# Substitutions in a minibinder against a Massilia response regulator

Target, a response regulator from unclassified Massilia (possibly a single domain): MNQPAPAAMVMENEAAKPSVLLIEDNEDGREMMATMLDVYGYPVLQSADGLDGVSLATAHLPQVALVDIGLPGIDGYEVARRLRANPATGAMRLIALTGYGLAEDQRRVLEAGFDMHR

Starting minibinder, 70 residues: QAEEEFRRLKRRVRERLRPLLFVLLEEEGPDESEEEIEEEVDEYLKEFVENMEVFKERYFRKKEERARKQ

Computed backbone of the complex, before any changes:
Amino acid sequence: MNQPAPAAMVMENEAAKPSVLLIEDNEDGREMMATMLDVYGYPVLQSADGLDGVSLATAHLPQVALVDIGLPGIDGYEVARRLRANPATGAMRLIALTGYGLAEDQRRVLEAGFDMHR
Amino acid sequence: QAEEEFRRLKRRVRERLRPLLFVLLEEEGPDESEEEIEEEVDEYLKEFVENMEVFKERYFRKKEERARKQ
């Protein structure tokens, strides 16, 4: 007399929280942000440099990537350009953090392909 | 010194969290208005700020553990 497993109502379309890739070279800031995102329930991948970041983005296809501009190796602008140029990653949500908020920085960020909505 | 360093870290993380959380919440609820999403972001960030002592303690504990493993 075993009860069958309950029939789960499968919501095939909306279940998973979007996954996040953090591309940031400062370990302490990256780890604190990843900790908070984990507390909020988001799956998180981490990378410390731009080339590794592009590789992880291409391999895992996260929904959202946060990309610091001042990365070792290729910088964040080049990361965004590469991801936008690759059809597999071209629609990924890309967020840049600029240190200054200057109009010139915003223009460069948008030209590289970042999503810059507030 | 160490307190100032943590304060700078916390500011950087908060600044990065805001736009990131906006995009994440937008992905989760595409029918929500921007105003609704901004309110949710503000609540998440308030929680981050309100729990700062917990994050501060975990942060320095991890640094201490790394130093011991050297």

The site centered on a hydrophobic patch formed by target M32, M33, M36, L37 and Y40 on a helix and V64, I95 and L97 on strands, bordered by charged residues. Binder helix 1 spanned the patch, while helix 2 lay along the target helix.

All structures and effects here were computed, not measured, with each design judged at its modelled interface. Every step began from the working design, the best so far, and substitutions were carried forward only where stated.

## L17->N + L24->Y

In helix 1, L17 touched target M33, and L24 sat among target P18, V20, Y42 and V64. The pair was strongly disfavored by the calculation. No reliable pose emerged, perhaps because asparagine was too polar for its surroundings or tyrosine too bulky.

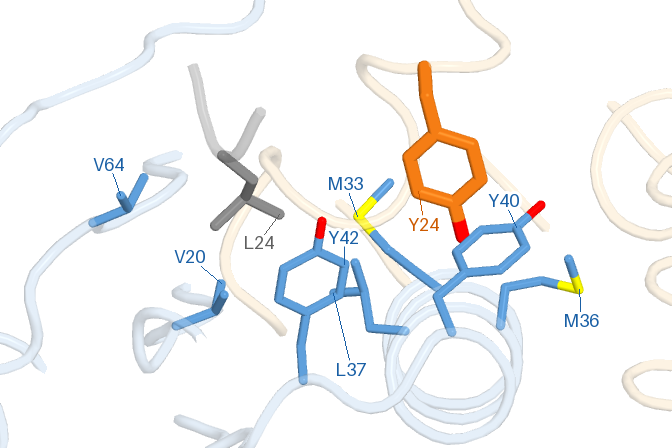
L24->Y overlaid on the earlier pose near target V20, Y42 and V64, with the old side chain gray, the new orange and target residues blue. In every panel, a dashed line is a polar contact in that particular model; some don't hold up in repeat predictions, and the text doesn't count them.

## Y44->H + F48->Y

In helix 2, Y44 had packing and a backbone hydrogen bond with target Y40, while F48 lay against target M32 and M36. The change was predicted to be harmless. H44 preserved both interactions and Y48 traded M32 for Y40, so similar rings seemed able to do similar work.

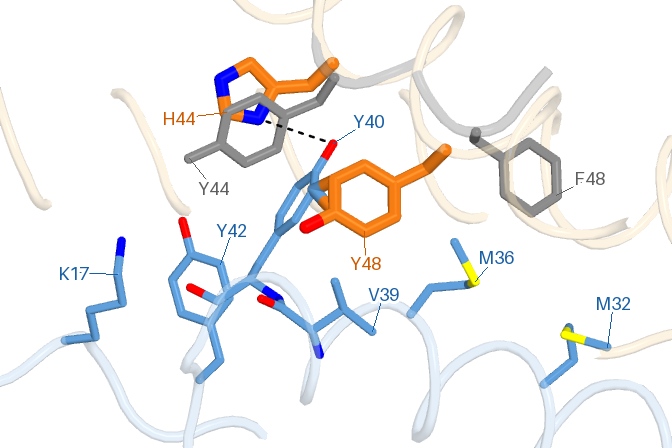
Y44->H + F48->Y beside target M32, M36 and Y40.

## R16->Y + L21->F

Binder R16 formed a salt bridge with target E24 and rested on M33 and L97; binder L21 touched target Y40. This variant ranked far lower. Y16 kept the packing without the bridge, F21 found no stable partner, and binder L20 and L24 lost target V20. The rings may have seated helix 1 poorly.

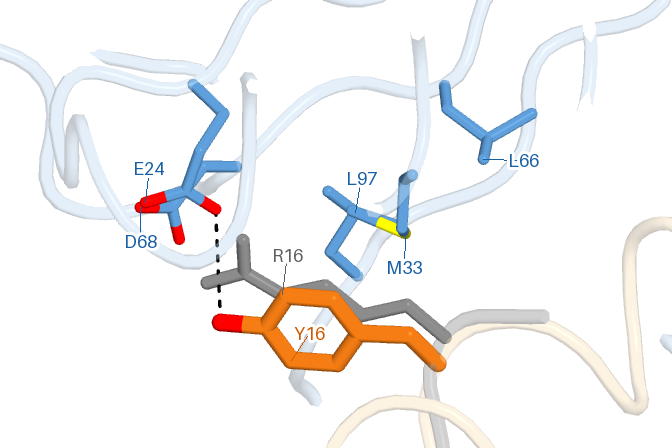
R16->Y near target E24, M33 and L97.

## R12->M + L17->F

Binder R12 had no consistent partner, and L17 met target M33. These substitutions were expected to reduce affinity. M12 reached target G29, and F17 spread over M33, M36, L37 and Y40. Binder L20, L21 and F48 each lost packing, suggesting that the added contacts came at their neighbors' expense.

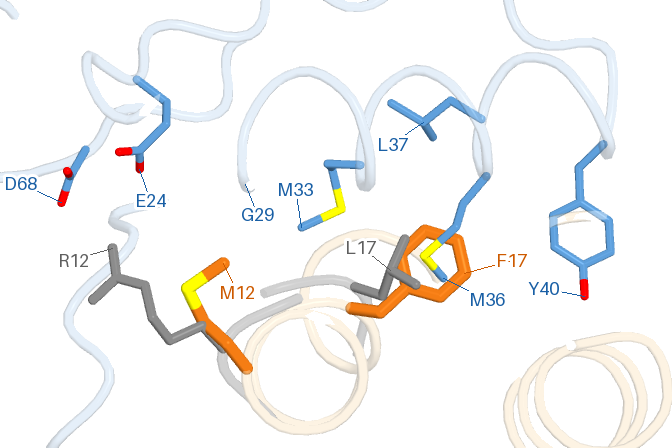
R12->M + L17->F with target G29, M33, M36 and Y40.

## F55->D + R66->Y

Along helix 2, F55 covered target M36, and R66 formed salt bridges with target E27 and D28. The ranking hardly moved. D55 only grazed target M36, as Y66 did target E27; the contacts did not explain why these losses were tolerated.

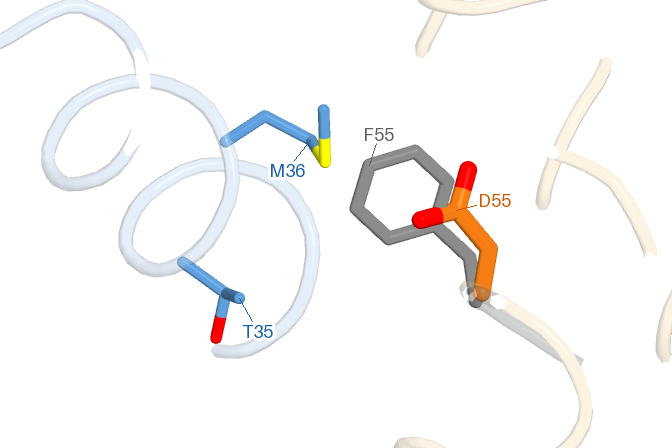
F55->D beside target T35 and M36.

## V23->I + Y44->W

Binder V23 nestled against target V64, R93 and I95, while Y44 engaged target Y40. The calculation disfavored the pair. I23 kept the same partners. W44 touched target Y40 and Y42 without the backbone hydrogen bond, and binder L21 lost Y40, possibly displaced by the larger ring.

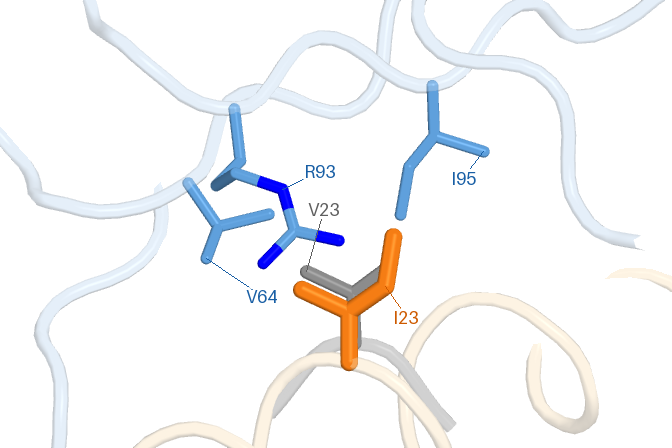
V23->I against target V64, R93 and I95.

## L17->D + Y59->A

Binder L17 contacted target M33, and Y59 packed against and hydrogen-bonded to target D28. Binding was predicted to diminish sharply. The complex could not be modelled with confidence. A carboxylate facing the hydrophobic patch was a plausible cause, though Y59->A was never tested alone.

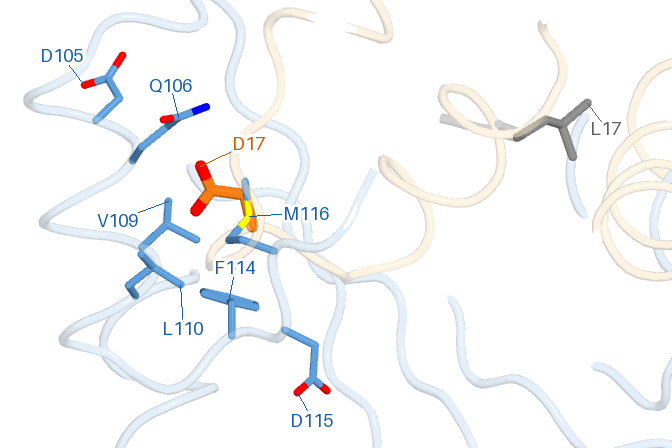
L17->D overlaid on the earlier pose, with target D105, V109, L110 and F114 drawn.

## E27->F + R66->M

Binder E27 touched target P18 and formed a salt bridge with R93, while binder R66 paired with target E27 and D28. Little change in affinity was expected. F27 lay against target P18, Q63, V64 and R93, and M66 made no lasting contact. Wider packing may have offset the lost charge pairs.

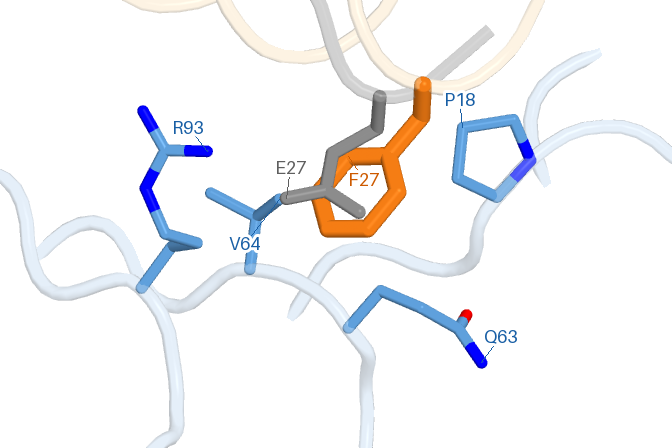
E27->F among target P18, Q63, V64 and R93.

## E27->M + E47->I

Binder E27, late in helix 1, contacted target P18 and R93; E47 in helix 2 only brushed target Y40. The variant ranked higher and became the working design. M27 packed against target P18, V64 and R93, and I47 against Y40. Nonpolar side chains probably suited these surfaces better than glutamate, although neither substitution could be credited alone.

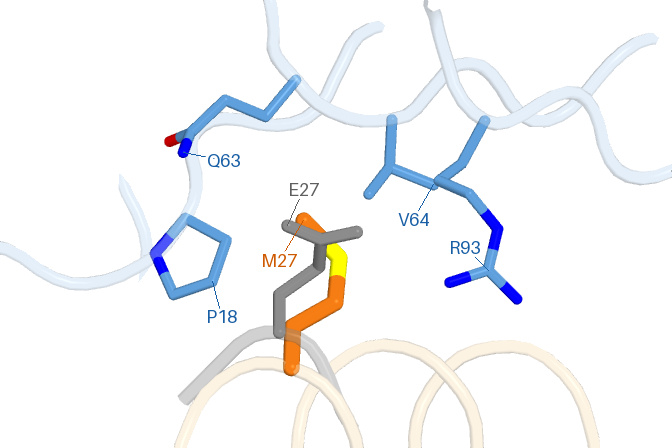
E27->M near target P18, V64 and R93.

## R12->Q + Y44->H

Binder R12 now skimmed target N26, and Y44 still held target Y40. The calculation was indifferent to this pair. Q12 had no stable partner and H44 again kept the packing and backbone hydrogen bond, so apparently little was lost.

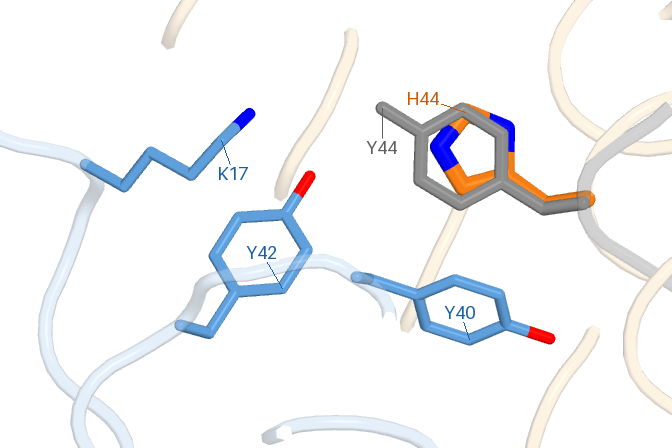
Y44->H with target K17, Y40 and Y42.

## L9->K + Y44->M

Early in helix 1, L9 rested on target D28 and M32; binder Y44 lay on target Y40. Together the substitutions were predicted to be very harmful. K9 added a salt bridge to D28 and M44 retained its Y40 interactions, but binder R16, L21 and N51 lost packing on target M33, Y40 and M36, respectively. Those losses may have outweighed the bridge.

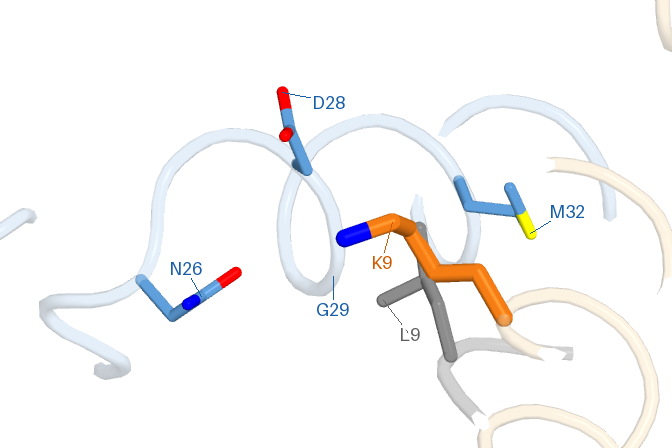
L9->K beside target D28 and M32.

## L9->Y + R16->Q

Binder L9 touched target D28 and M32, while R16 bridged to target E24 and D68 and lay over M33 and L97. This combination ranked lower. Y9 hydrogen-bonded to target N26 but left M32, and Q16 kept only L97. Reduced coverage of the target methionines was one possible cause.

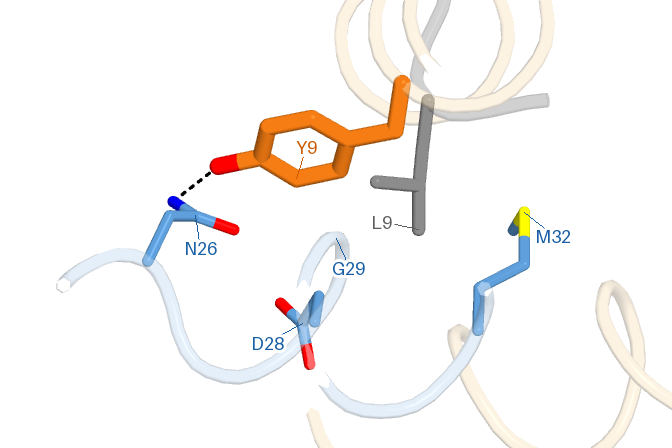
L9->Y near target N26, D28 and M32.

## L24->Y + F55->Y

Binder L24 fitted among target P18, V20, Y42 and V64, and F55 covered target M32, T35 and M36. The pair was expected to reduce affinity greatly. The pose shifted: Y24 hydrogen-bonded to target K17 but lost V20 and V64, and Y55 exchanged M32 for V39. Both variants with Y24 fared badly, suggesting too little room for its ring.

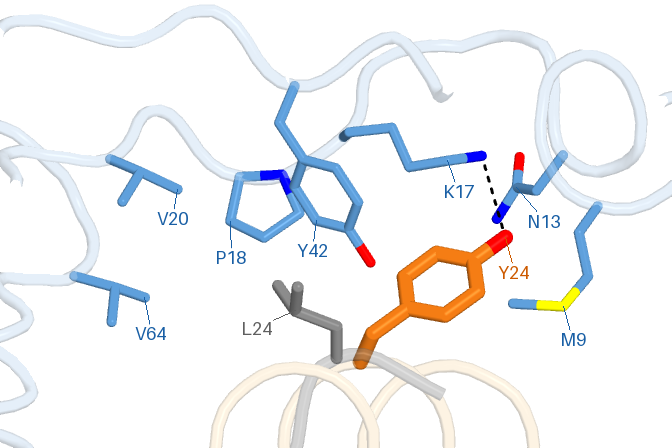
L24->Y among target K17, P18, V20, Y42 and V64.

## Y44->I + R66->H

Binder Y44 engaged target Y40, and R66 paired with target E27 and D28. The change was predicted to diminish binding. I44 lacked the backbone hydrogen bond, H66 had no regular partner, and binder L21 and I47 lost Y40. Since earlier R66 replacements were tolerated, position 44 was the likelier cause.

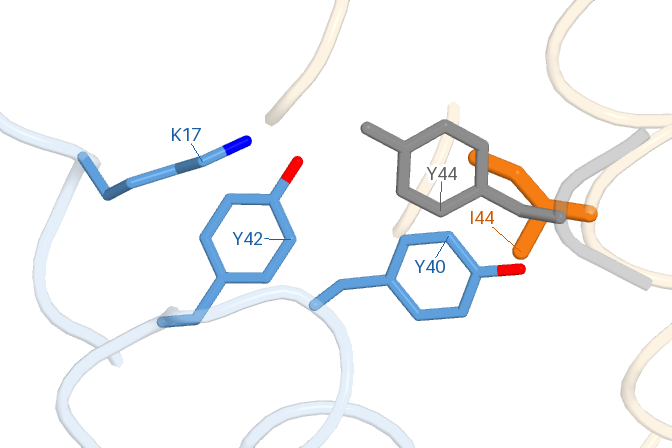
Y44->I beside target Y40 and Y42.

## R16->N + L21->S

Binder R16 had salt bridges to target E24 and D68 and packing with M33 and L97; binder L21 touched target Y40. The calculation favored the pair, and both entered the working design. N16 kept L97 and hydrogen-bonded to the target T98 backbone. S21 scarcely reached Y40, but binder Y44 gained target Y42 and binder I47 gained target M36. Smaller side chains may have let the helices settle differently, compensating for lost salt bridges.

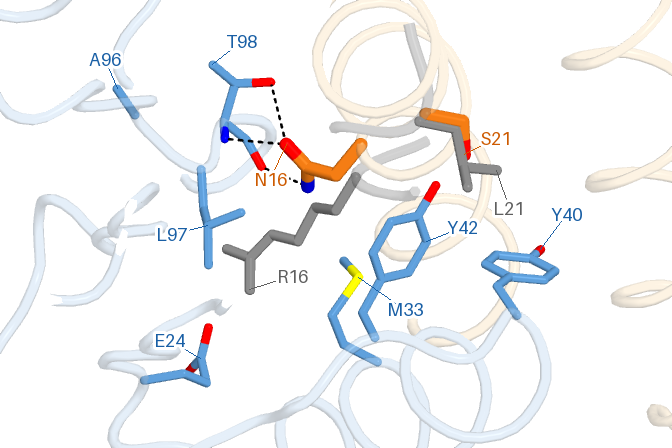
R16->N + L21->S with target Y40, L97 and T98.

## L20->A + F55->R

Binder L20 reached target strand residues L66 and I95, while F55 lay across target M32, T35 and M36. The result ranked much lower, and its placement was uncertain. Alanine probably left a hydrophobic gap, given that position 55 had earlier accepted aspartate, although arginine could also have contributed.

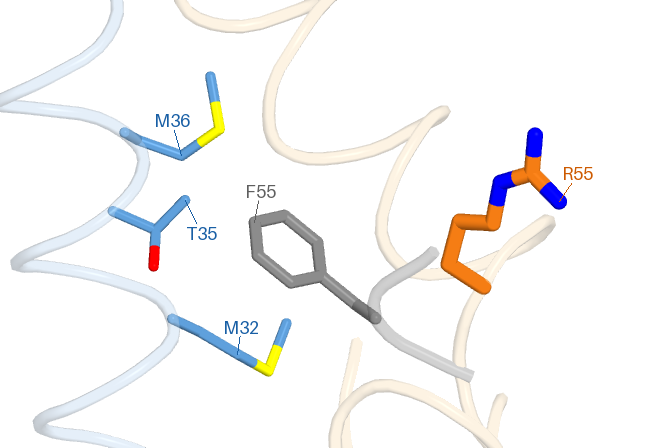
F55->R overlaid on the earlier pose near target M32, T35 and M36.

## E15->H + F48->Y

Binder E15 had no persistent contact, and F48 rested on target M32 and M36. Predicted to boost binding, both substitutions joined the working design. H15 hydrogen-bonded to target T98, Y48 kept both methionines, and binder F6 regained M32. The new hydrogen bond was a plausible source of the gain, but was not tested separately.

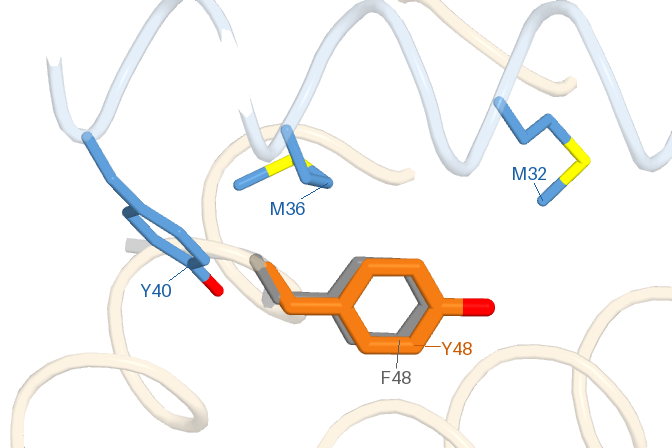
F48->Y against target M32, M36 and Y40.

## R12->T + Y44->K

By now binder R12 formed salt bridges with target E24 and D68, and Y44 packed and hydrogen-bonded with target Y40 and Y42. Replacing them was predicted to be harmful. T12 only brushed target T98 and Y100, while K44 lost the backbone hydrogen bond and approached target K17. Lost bridges and like-charge repulsion could both have mattered.

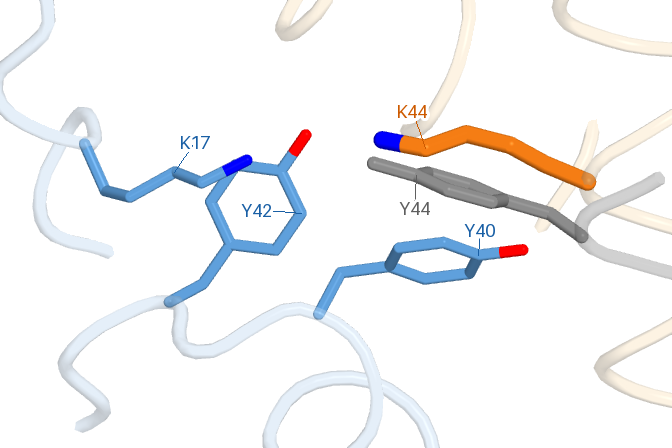
Y44->K near target K17, Y40 and Y42.

## E50->G + N51->Y

In helix 2, E50 had no stable target partner and N51 touched target M36. Predicted binding stayed about level. G50 remained unengaged and Y51 added target V39, a contact that seemingly offered little or was offset by glycine's weak helix preference.

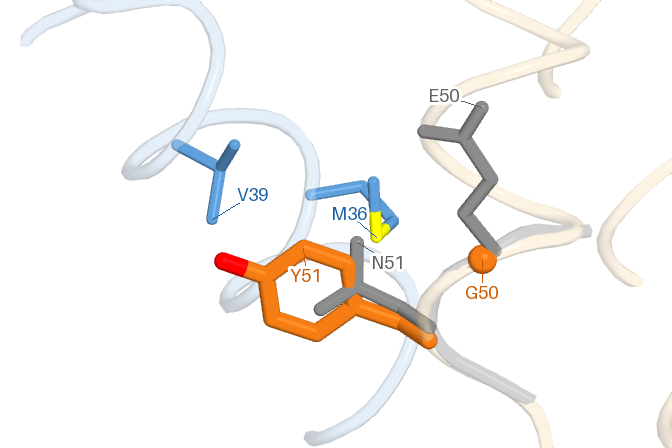
E50->G + N51->Y with target M36 and V39.

## The final design and what the target wants

The best design carried E15->H + R16->N + L21->S + E27->M + E47->I + F48->Y. It ranked far higher than the start, with a confidently predicted interface.

Final sequence: QAEEEFRRLKRRVRHNLRPLSFVLLEMEGPDESEEEIEEEVDEYLKIYVENMEVFKERYFRKKEERARKQ

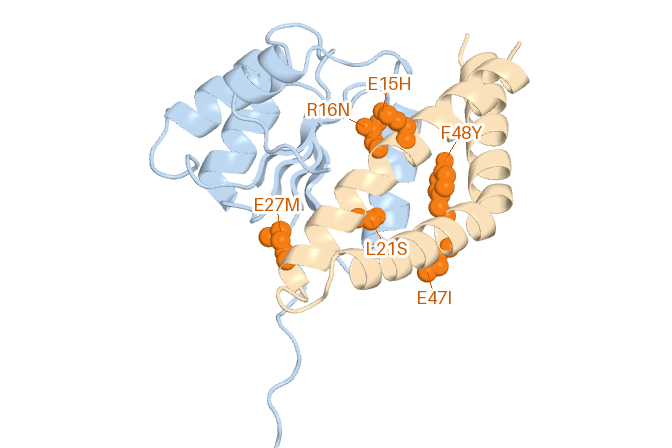
The whole final complex, with the target pale blue, the binder pale orange and side chains that differ from the start as orange spheres.

The predictions favored a helix 1 face with leucines at binder positions 9, 17, 20 and 24, running from the target methionines to P18 and Y42. Nonpolar M27 and I47 extended that packing. Binder position 44 was best served by tyrosine or histidine against target Y40, and position 48 accepted phenylalanine or tyrosine over target M36. Among polar residues, the favored design had H15 and N16 bonding to target T98, R12 pairing with target E24 and D68, and a small serine at 21. The salt bridges of binder R66 appeared dispensable.

The predictions disfavored polar residues or phenylalanine at binder position 17, alanine at 20, tyrosine at 24, lysine or tyrosine at 9, and lysine near target K17. Because substitutions came in pairs, these preferences remained inferences. Added contacts often failed to help when the surrounding hydrophobic packing was lost.